Student: The target is the sulfur carrier subunit of molybdopterin synthase from Alphaproteobacteria, and the binder is a nanobody. Each is numbered sequentially along its chain.

Target: MIRVEVNMHGNLRRFLPDGVGSIQLDLPDGTTVINVIDSLSAEHEVWLASIGDMVVPLSAEVKDGAELNFFPYLEGG

Starting nanobody: QVQLVESGGGSVQAGGSLRLSCAASGYLSRNTIIAWFRQAPGKGDERVAVILPSVDRTNYADSVKGRFTISQDNAKNTVYLQMNSLKPEDTALYYCASGDIFAGDRDFDNWGQGTQVTVSS

Computed backbone of the complex, before any changes:
Amino acid sequence: MIRVEVNMHGNLRRFLPDGVGSIQLDLPDGTTVINVIDSLSAEHEVWLASIGDMVVPLSAEVKDGAELNFFPYLEGG
Amino acid sequence: QVQLVESGGGSVQAGGSLRLSCAASGYLSRNTIIAWFRQAPGKGDERVAVILPSVDRTNYADSVKGRFTISQDNAKNTVYLQMNSLKPEDTALYYCASGDIFAGDRDFDNWGQGTQVTVSS
Repeated sequence: MIRVEVNMHGNLRRFLPDGVGSIQLDLPDGTTVINVIDSLSAEHEVWLASIGDMVVPLSAEVKDGAELNFFPYLEGG
Repeated sequence: QVQLVESGGGSVQAGGSLRLSCAASGYLSRNTIIAWFRQAPGKGDERVAVILPSVDRTNYADSVKGRFTISQDNAKNTVYLQMNSLKPEDTALYYCASGDIFAGDRDFDNWGQGTQVTVSS
């Protein structure tokens, strides 16, 4: 199991409980960024993902202790 | 410091096309985003397209999806906005800006002077 911090930016906060900006998740080893997005029911809503300050493809593997950031598509100004 | 210079604006009839350029000079980090904004008379600013040049990822406002394309030429540090199927409501001052993707949606650090686009019916 790995432990990951997920930070939702902008209107993506609506996919977390009570609209909080971040949560901690315990996930299986080998989990990818797209697996995390799907587990939060946010598929098709994420424009970009980063681990720390490094933008990564959605296919990237997530490691224990990672700080994930998800950014939304443009939707009204 | 990043400096931005726009060009390519002008007048065109509805249904026409224009290509805007945003030449960037200075340092670009891997987290730098470049966006095109427009301001129509009597309206607030609208962010119409954005690109993260380091990974060539793009995103568009619904009002321009399918008609506008943002792109880049890495060798020239230039970002383009190809505007097709132009409508009179696209008439605006178009300008580019750069910022850091983590800084939030209103914290662009550098702004160009703008280039006027006028679409007549």

Where is the site?

Tutor: It spans the target's strand residues Trp47, Leu48 and Phe71, the loop around Met54 and Val55, and the tail around Tyr73 and Leu74. This largely hydrophobic surface is met mainly by the nanobody's CDR2 and CDR3. All structures and binding effects here are computed, not measured, and may be mistaken.

Student: The first trial is Asn59Val/Ile101Thr, in CDR2 and CDR3. What happens?

Tutor: It is predicted to be strongly deleterious. Asn59 originally lies against the target's Trp47, Tyr73 and Leu74, and Ile101 against its Phe71. The variant has no reliable placement, so either change could be responsible. The starting sequence remains the working design.

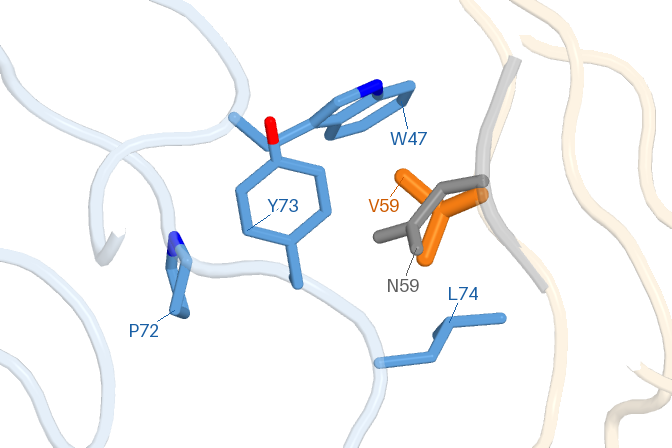
Asn59Val is overlaid on the earlier pose near target Trp47, Tyr73 and Leu74, with the old side chain gray, the new one orange and the target's residues blue. The close-ups each come from a single predicted structure, whose polar contacts are dashed; a bond that most other predictions lack is treated as absent in the text.

Student: What about Val55Thr/Arg57Gln, both in CDR2?

Tutor: The prediction is neutral, so neither is kept. Threonine, shaped much like valine, still meets the target's Val55. Gln57 retains contact with target Leu48 but lacks arginine's hydrogen bond to the Trp47 backbone, at little apparent cost in this pose.

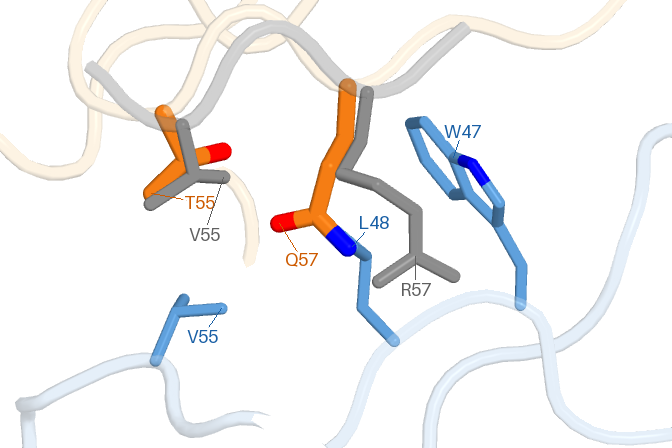
Val55Thr/Arg57Gln is shown beside target Trp47, Leu48 and Val55.

Student: And Ser29Asp/Ile101Pro, in CDR1 and CDR3?

Tutor: This pair is predicted to be beneficial and enters the working design. Position 29 has no lasting target contact either way. Pro101 gives up isoleucine's packing on target Phe71 and only grazes Leu48 and Val55. The pose shifts: binder Asn31 and Arg47 gain hydrogen bonds to the target's Val55 and Glu75 backbone, respectively, while Thr58 loses its bond to target Trp47. Proline may help by restraining CDR3, but its effect is not isolated.

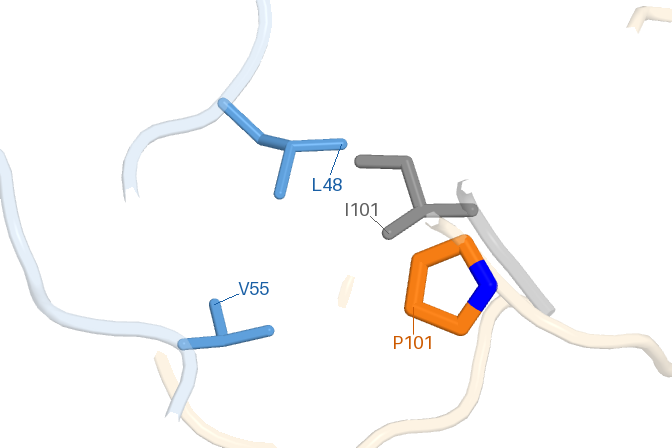
Ile101Pro appears near target Leu48 and Val55, with the old binder overlaid on the new pose.

Student: How does Thr58Met/Asn59Ser fare in CDR2?

Tutor: It comes out neutral in the prediction and is set aside. Position 58 just brushes the target's Trp47 with either side chain, and serine reproduces asparagine's packing on target Trp47 and Tyr73.

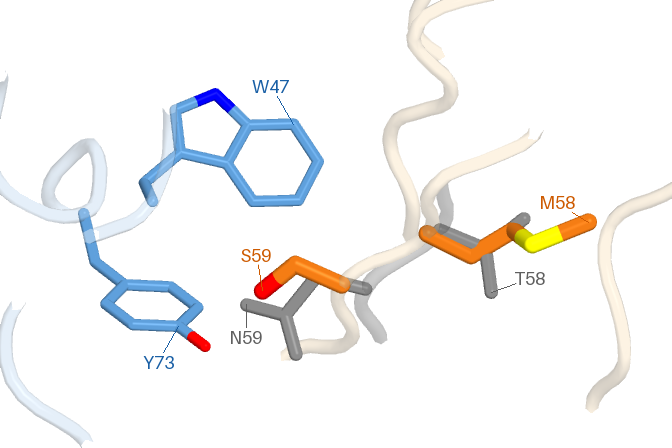
Thr58Met/Asn59Ser is drawn with target Trp47 and Tyr73.

Student: What does Arg57Asn/Pro101Ser do?

Tutor: A strongly deleterious effect is predicted. In the working design, Arg57 rests on the target's Trp47 and hydrogen-bonds to Tyr73 and to the backbone of Val46 and Trp47. Asparagine may be too short for that network, while serine removes proline's restraint. No dependable pose emerges.

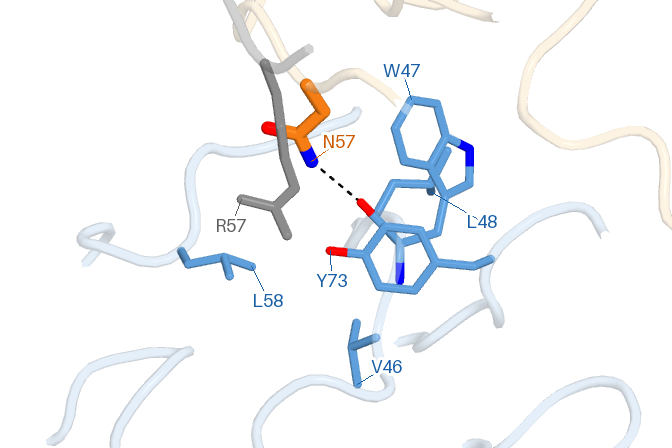
Arg57Asn is shown among target Val46, Trp47 and Tyr73.

Student: Suppose the changes are Asn31Ile/Phe102Gly, in CDR1 and CDR3.

Tutor: They are predicted to be deleterious, and the pose becomes uncertain. Asn31 hydrogen-bonds to the backbone of target Asp53 and Val55, which an isoleucine side chain cannot do. Glycine removes the ring that covers target Leu48, Ser50, Val55 and Phe71.

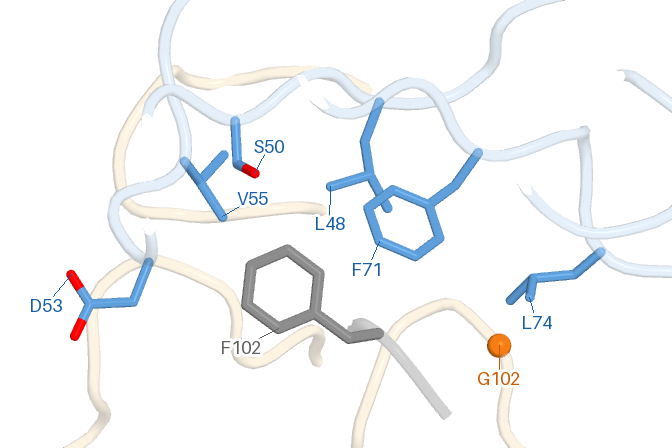
Phe102Gly is overlaid on the earlier pose near target Leu48, Ser50, Val55 and Phe71.

Student: And Val55Ile/Phe102Asn?

Tutor: That is predicted to be severely deleterious, with no settled placement. The binder's Val55 fits against target Val55, Val56 and Pro57, where extra bulk might crowd. Asparagine at 102 is also probably a poor substitute for a broad ring on a mostly nonpolar patch.

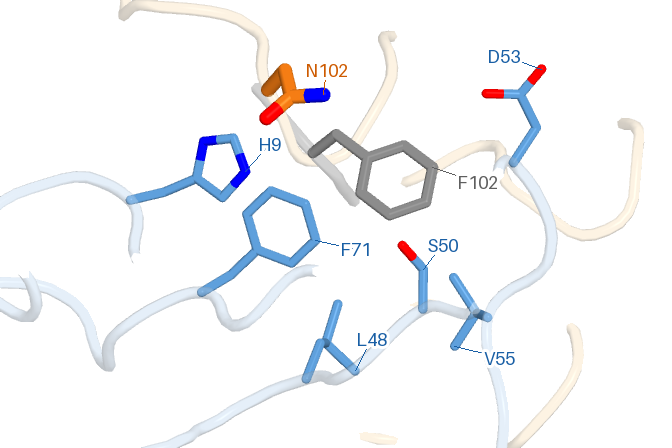
Phe102Asn is seen with target Leu48, Ser50, Val55 and Phe71.

Student: What comes of Ile33Phe/Ser54Arg, in CDR1 and CDR2?

Tutor: The predicted effect is strongly deleterious. Ile33 only skims the target's Trp47, and Ser54 its Val55, so there is little contact to lose. Both replacements are larger and might not fit, but without a trustworthy pose that is a guess.

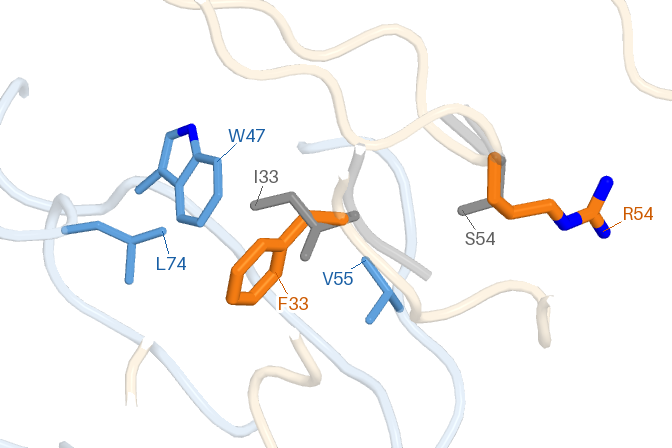
Ile33Phe/Ser54Arg appears beside target Trp47, Val55 and Leu74.

Student: How about Leu52Gly/Asp105Pro, in CDR2 and CDR3?

Tutor: This trial is predicted to be deleterious. Leu52 packs against target Trp47 and Leu48, whereas glycine hardly reaches Trp47. Pro105 likewise loses most of aspartate's contact with target Leu74. New contacts from binder Ile33 and Arg57 apparently do not compensate.

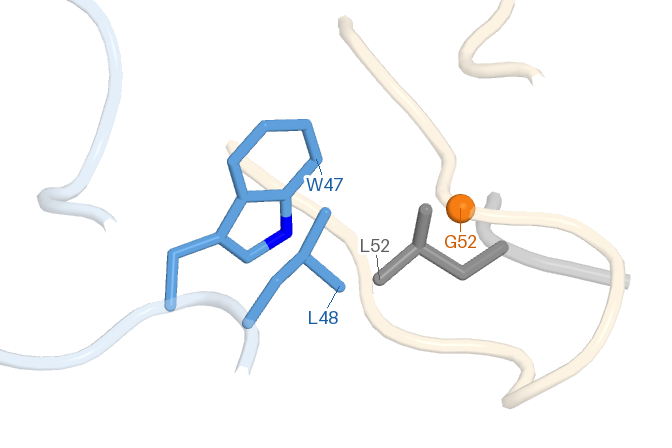
Leu52Gly is drawn next to target Trp47 and Leu48.

Student: What is the outlook for Asn31Phe/Val55Trp?

Tutor: Strongly deleterious, by prediction, and no clear pose is found. Phenylalanine cannot make Asn31's side-chain hydrogen bonds, and tryptophan is far larger than the valine lying against target Val55 to Pro57. Two added rings may crowd the same target loop.

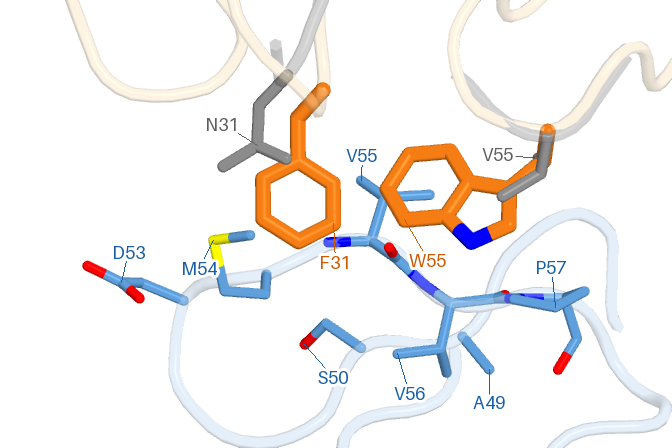
Asn31Phe/Val55Trp is overlaid on the earlier pose along target Asp53 to Pro57.

Student: And Arg30Lys/Leu52Pro?

Tutor: These are predicted to be highly deleterious, leaving the placement unresolved. Arg30, in CDR1, leans on the target's Met54 and hydrogen-bonds to its Val55 backbone; lysine keeps the charge but offers different geometry. Proline could distort CDR2 where Leu52 meets target Trp47 and Leu48.

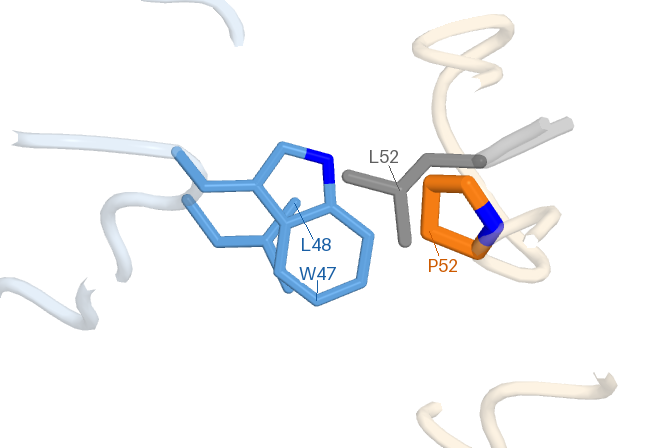
Leu52Pro is shown near target Trp47 and Leu48.

Student: What follows from Ile33Tyr/Asn59Asp?

Tutor: The pair is predicted to be deleterious. Tyr33 makes more contact than isoleucine, reaching target Trp47 and Leu74, but Asp59 loses Trp47 and keeps only Tyr73. A negative charge may sit poorly among these rings, and added packing evidently guarantees nothing.

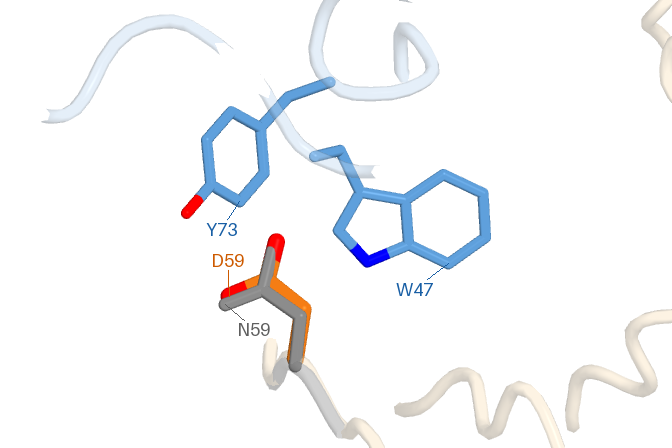
Asn59Asp is pictured with target Trp47 and Tyr73.

Student: What about Leu52Ala/Asn59Ser?

Tutor: It is predicted to be strongly beneficial, and both changes join the working design. Ala52 keeps contact with target Leu48 but releases Trp47, and the pose shifts. Ser59 holds target Trp47 and Tyr73, adds Leu74 and hydrogen-bonds to its backbone. Binder Ile33 now packs against target Trp47, and Val50 against Leu74. Smaller side chains may let CDR2 settle closer. Asn59Ser was neutral alongside Thr58Met, which hints that alanine matters, though the two may cooperate.

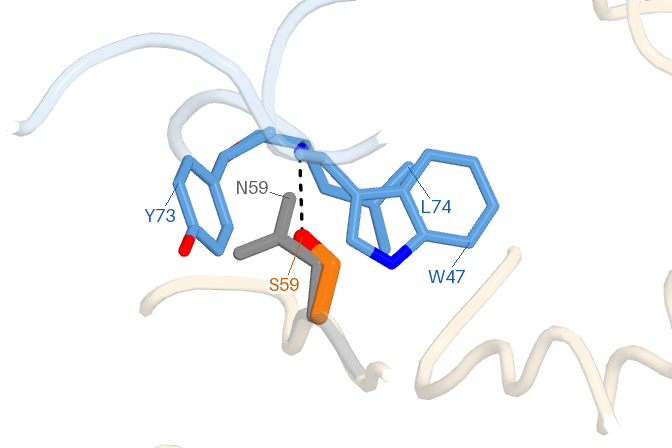
Asn59Ser appears by target Trp47, Tyr73 and Leu74, with the old binder overlaid on the new pose.

Student: From there, what does Arg30Ile/Ser59Tyr do?

Tutor: The predicted result is neutral, and the working design stands. Ile30 still touches target Met54 but drops the hydrogen bond to Val55. Tyr59 preserves serine's contacts, so this position need not be small. Binder Arg47 gains hydrogen bonds to the target's tail while Arg57 loses some to Val46 and Trp47, perhaps an even trade.

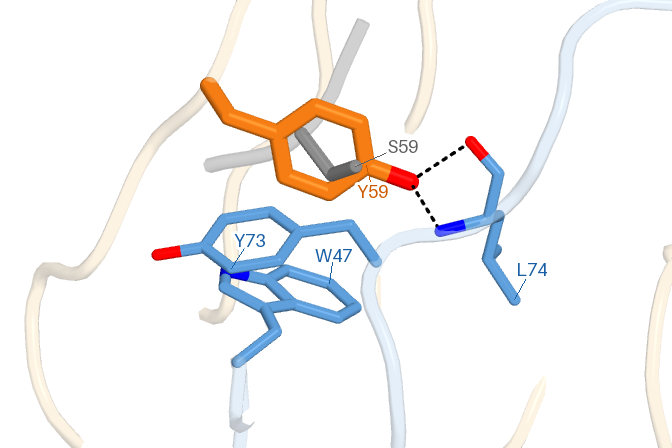
Ser59Tyr is drawn against target Trp47, Tyr73 and Leu74.

Student: And Ile33Leu/Ser54Arg?

Tutor: Prediction makes this strongly deleterious. Leu33 keeps contact with target Trp47, and Arg54 goes beyond serine's light touch to pack on target Met54 and hydrogen-bond to the Val55 backbone. Binder Arg57 loses a backbone bond to target Trp47, but the contacts hardly explain so large a drop. Ser54Arg has now featured in two poor pairs, making it a suspect.

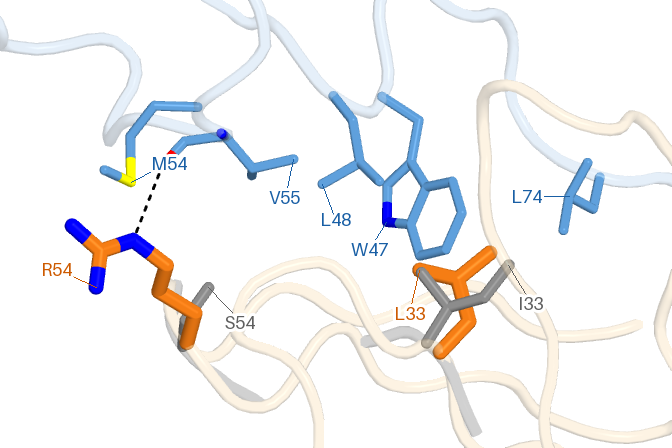
Ile33Leu/Ser54Arg is shown with target Trp47, Met54 and Val55.

Student: How does Arg30Ser/Ser59Asn turn out?

Tutor: It is predicted to be strongly deleterious. Asn59 retains serine's contacts, but Ser30 scarcely reaches target Met54 and Val55, and arginine's hydrogen bond is gone. Binder Asn31 and Arg57 also lose contacts. Since isoleucine was tolerated at 30, packing may matter more there than that bond, although the return to Asn59 could contribute.

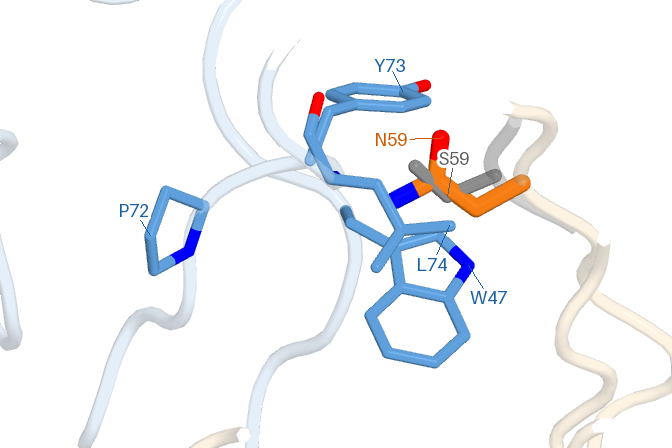
Ser59Asn sits beside target Trp47, Tyr73 and Leu74.

Student: What of Ile33Lys/Phe102Ser?

Tutor: The predicted effect is severely deleterious, with no convincing pose. Lysine brings a charge to where Ile33 meets the target's Trp47. Serine removes the ring now lying on target Ser50, Asp53, Asn69 and Phe71. Either loss of nonpolar surface could matter.

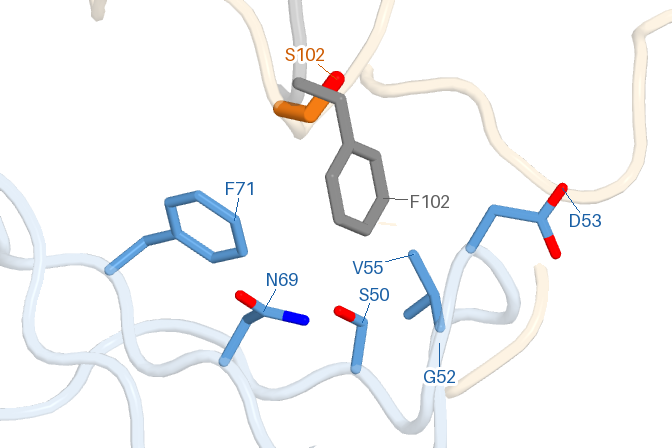
Phe102Ser is seen among target Ser50, Asp53, Asn69 and Phe71.

Student: And Thr58Met/Phe108Met, in CDR2 and CDR3?

Tutor: Together they are predicted to be beneficial, so the working design takes both. Met58 only brushes target Trp47 and Tyr73, without Thr58's backbone hydrogen bond to Trp47. Position 108 makes no consistent target contact before or after. Binder Phe102 gains packing on target His9, but the contacts leave the improvement largely unexplained.

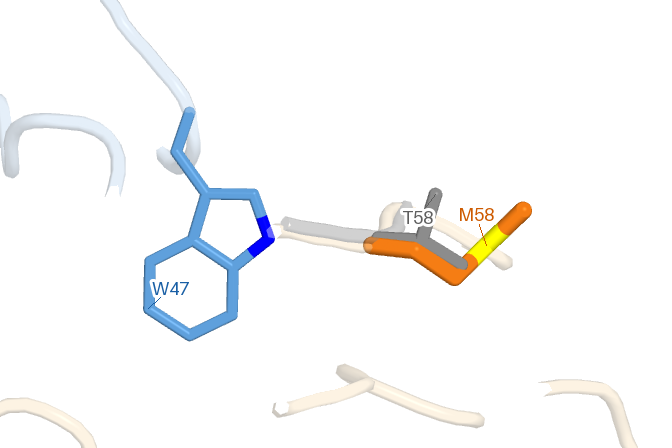
Thr58Met is drawn near target Trp47.

Student: What happens with Ala52Asp/Ser59Val?

Tutor: It is predicted to be strongly deleterious, and no reliable pose remains. Aspartate would put a charge where Ala52 meets the target's hydrophobic Leu48. Valine replaces a serine that packs on target Trp47 and Tyr73 and hydrogen-bonds to the Leu74 backbone. Both trials with Val59 fare badly, though each includes another change.

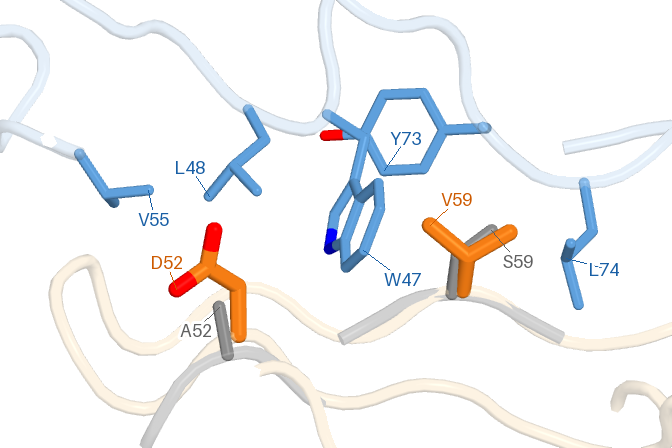
Ala52Asp/Ser59Val is overlaid on the earlier pose near target Trp47, Leu48, Tyr73 and Leu74.

Student: Which design is best overall?

Tutor: The one carrying Ser29Asp/Leu52Ala/Thr58Met/Asn59Ser/Ile101Pro/Phe108Met. It is predicted to be far better than the start, with a confidently modelled interface.

Final nanobody: QVQLVESGGGSVQAGGSLRLSCAASGYLDRNTIIAWFRQAPGKGDERVAVIAPSVDRMSYADSVKGRFTISQDNAKNTVYLQMNSLKPEDTALYYCASGDPFAGDRDMDNWGQGTQVTVSS

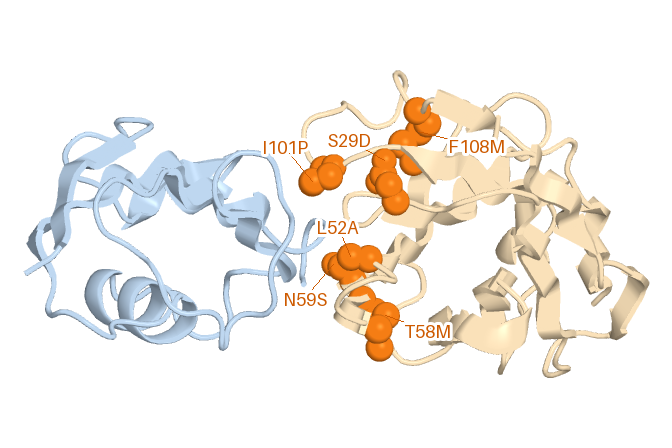
The whole final complex shows the target in pale blue, the binder in pale orange and the side chains that differ from the start as orange spheres.

Student: So what does this target want from a binder?

Tutor: Every trial pairs two changes, so preferences at single positions are inferences. The predictions favor surrounding the target's Trp47 with the binder's Ile33, Val50, Arg57 and Ser59. Long, hydrogen-bonding arginine suits 57 in the final pose, and serine or tyrosine suits 59. Small, nonpolar alanine at 52 fits against target Leu48.

Along the target's Asp53 to Pro57 loop, they favor a binder side chain at 30 large enough to pack on Met54, a hydrogen-bonding asparagine at 31 and a compact valine at 55. In CDR3, they favor Pro101 and the aromatic Phe102 over target Phe71.

They argue against small or polar replacements for Phe102, added bulk at 31 or 55, replacing Ile33, arginine at 54, glycine, proline or aspartate at 52, and valine or aspartate at 59.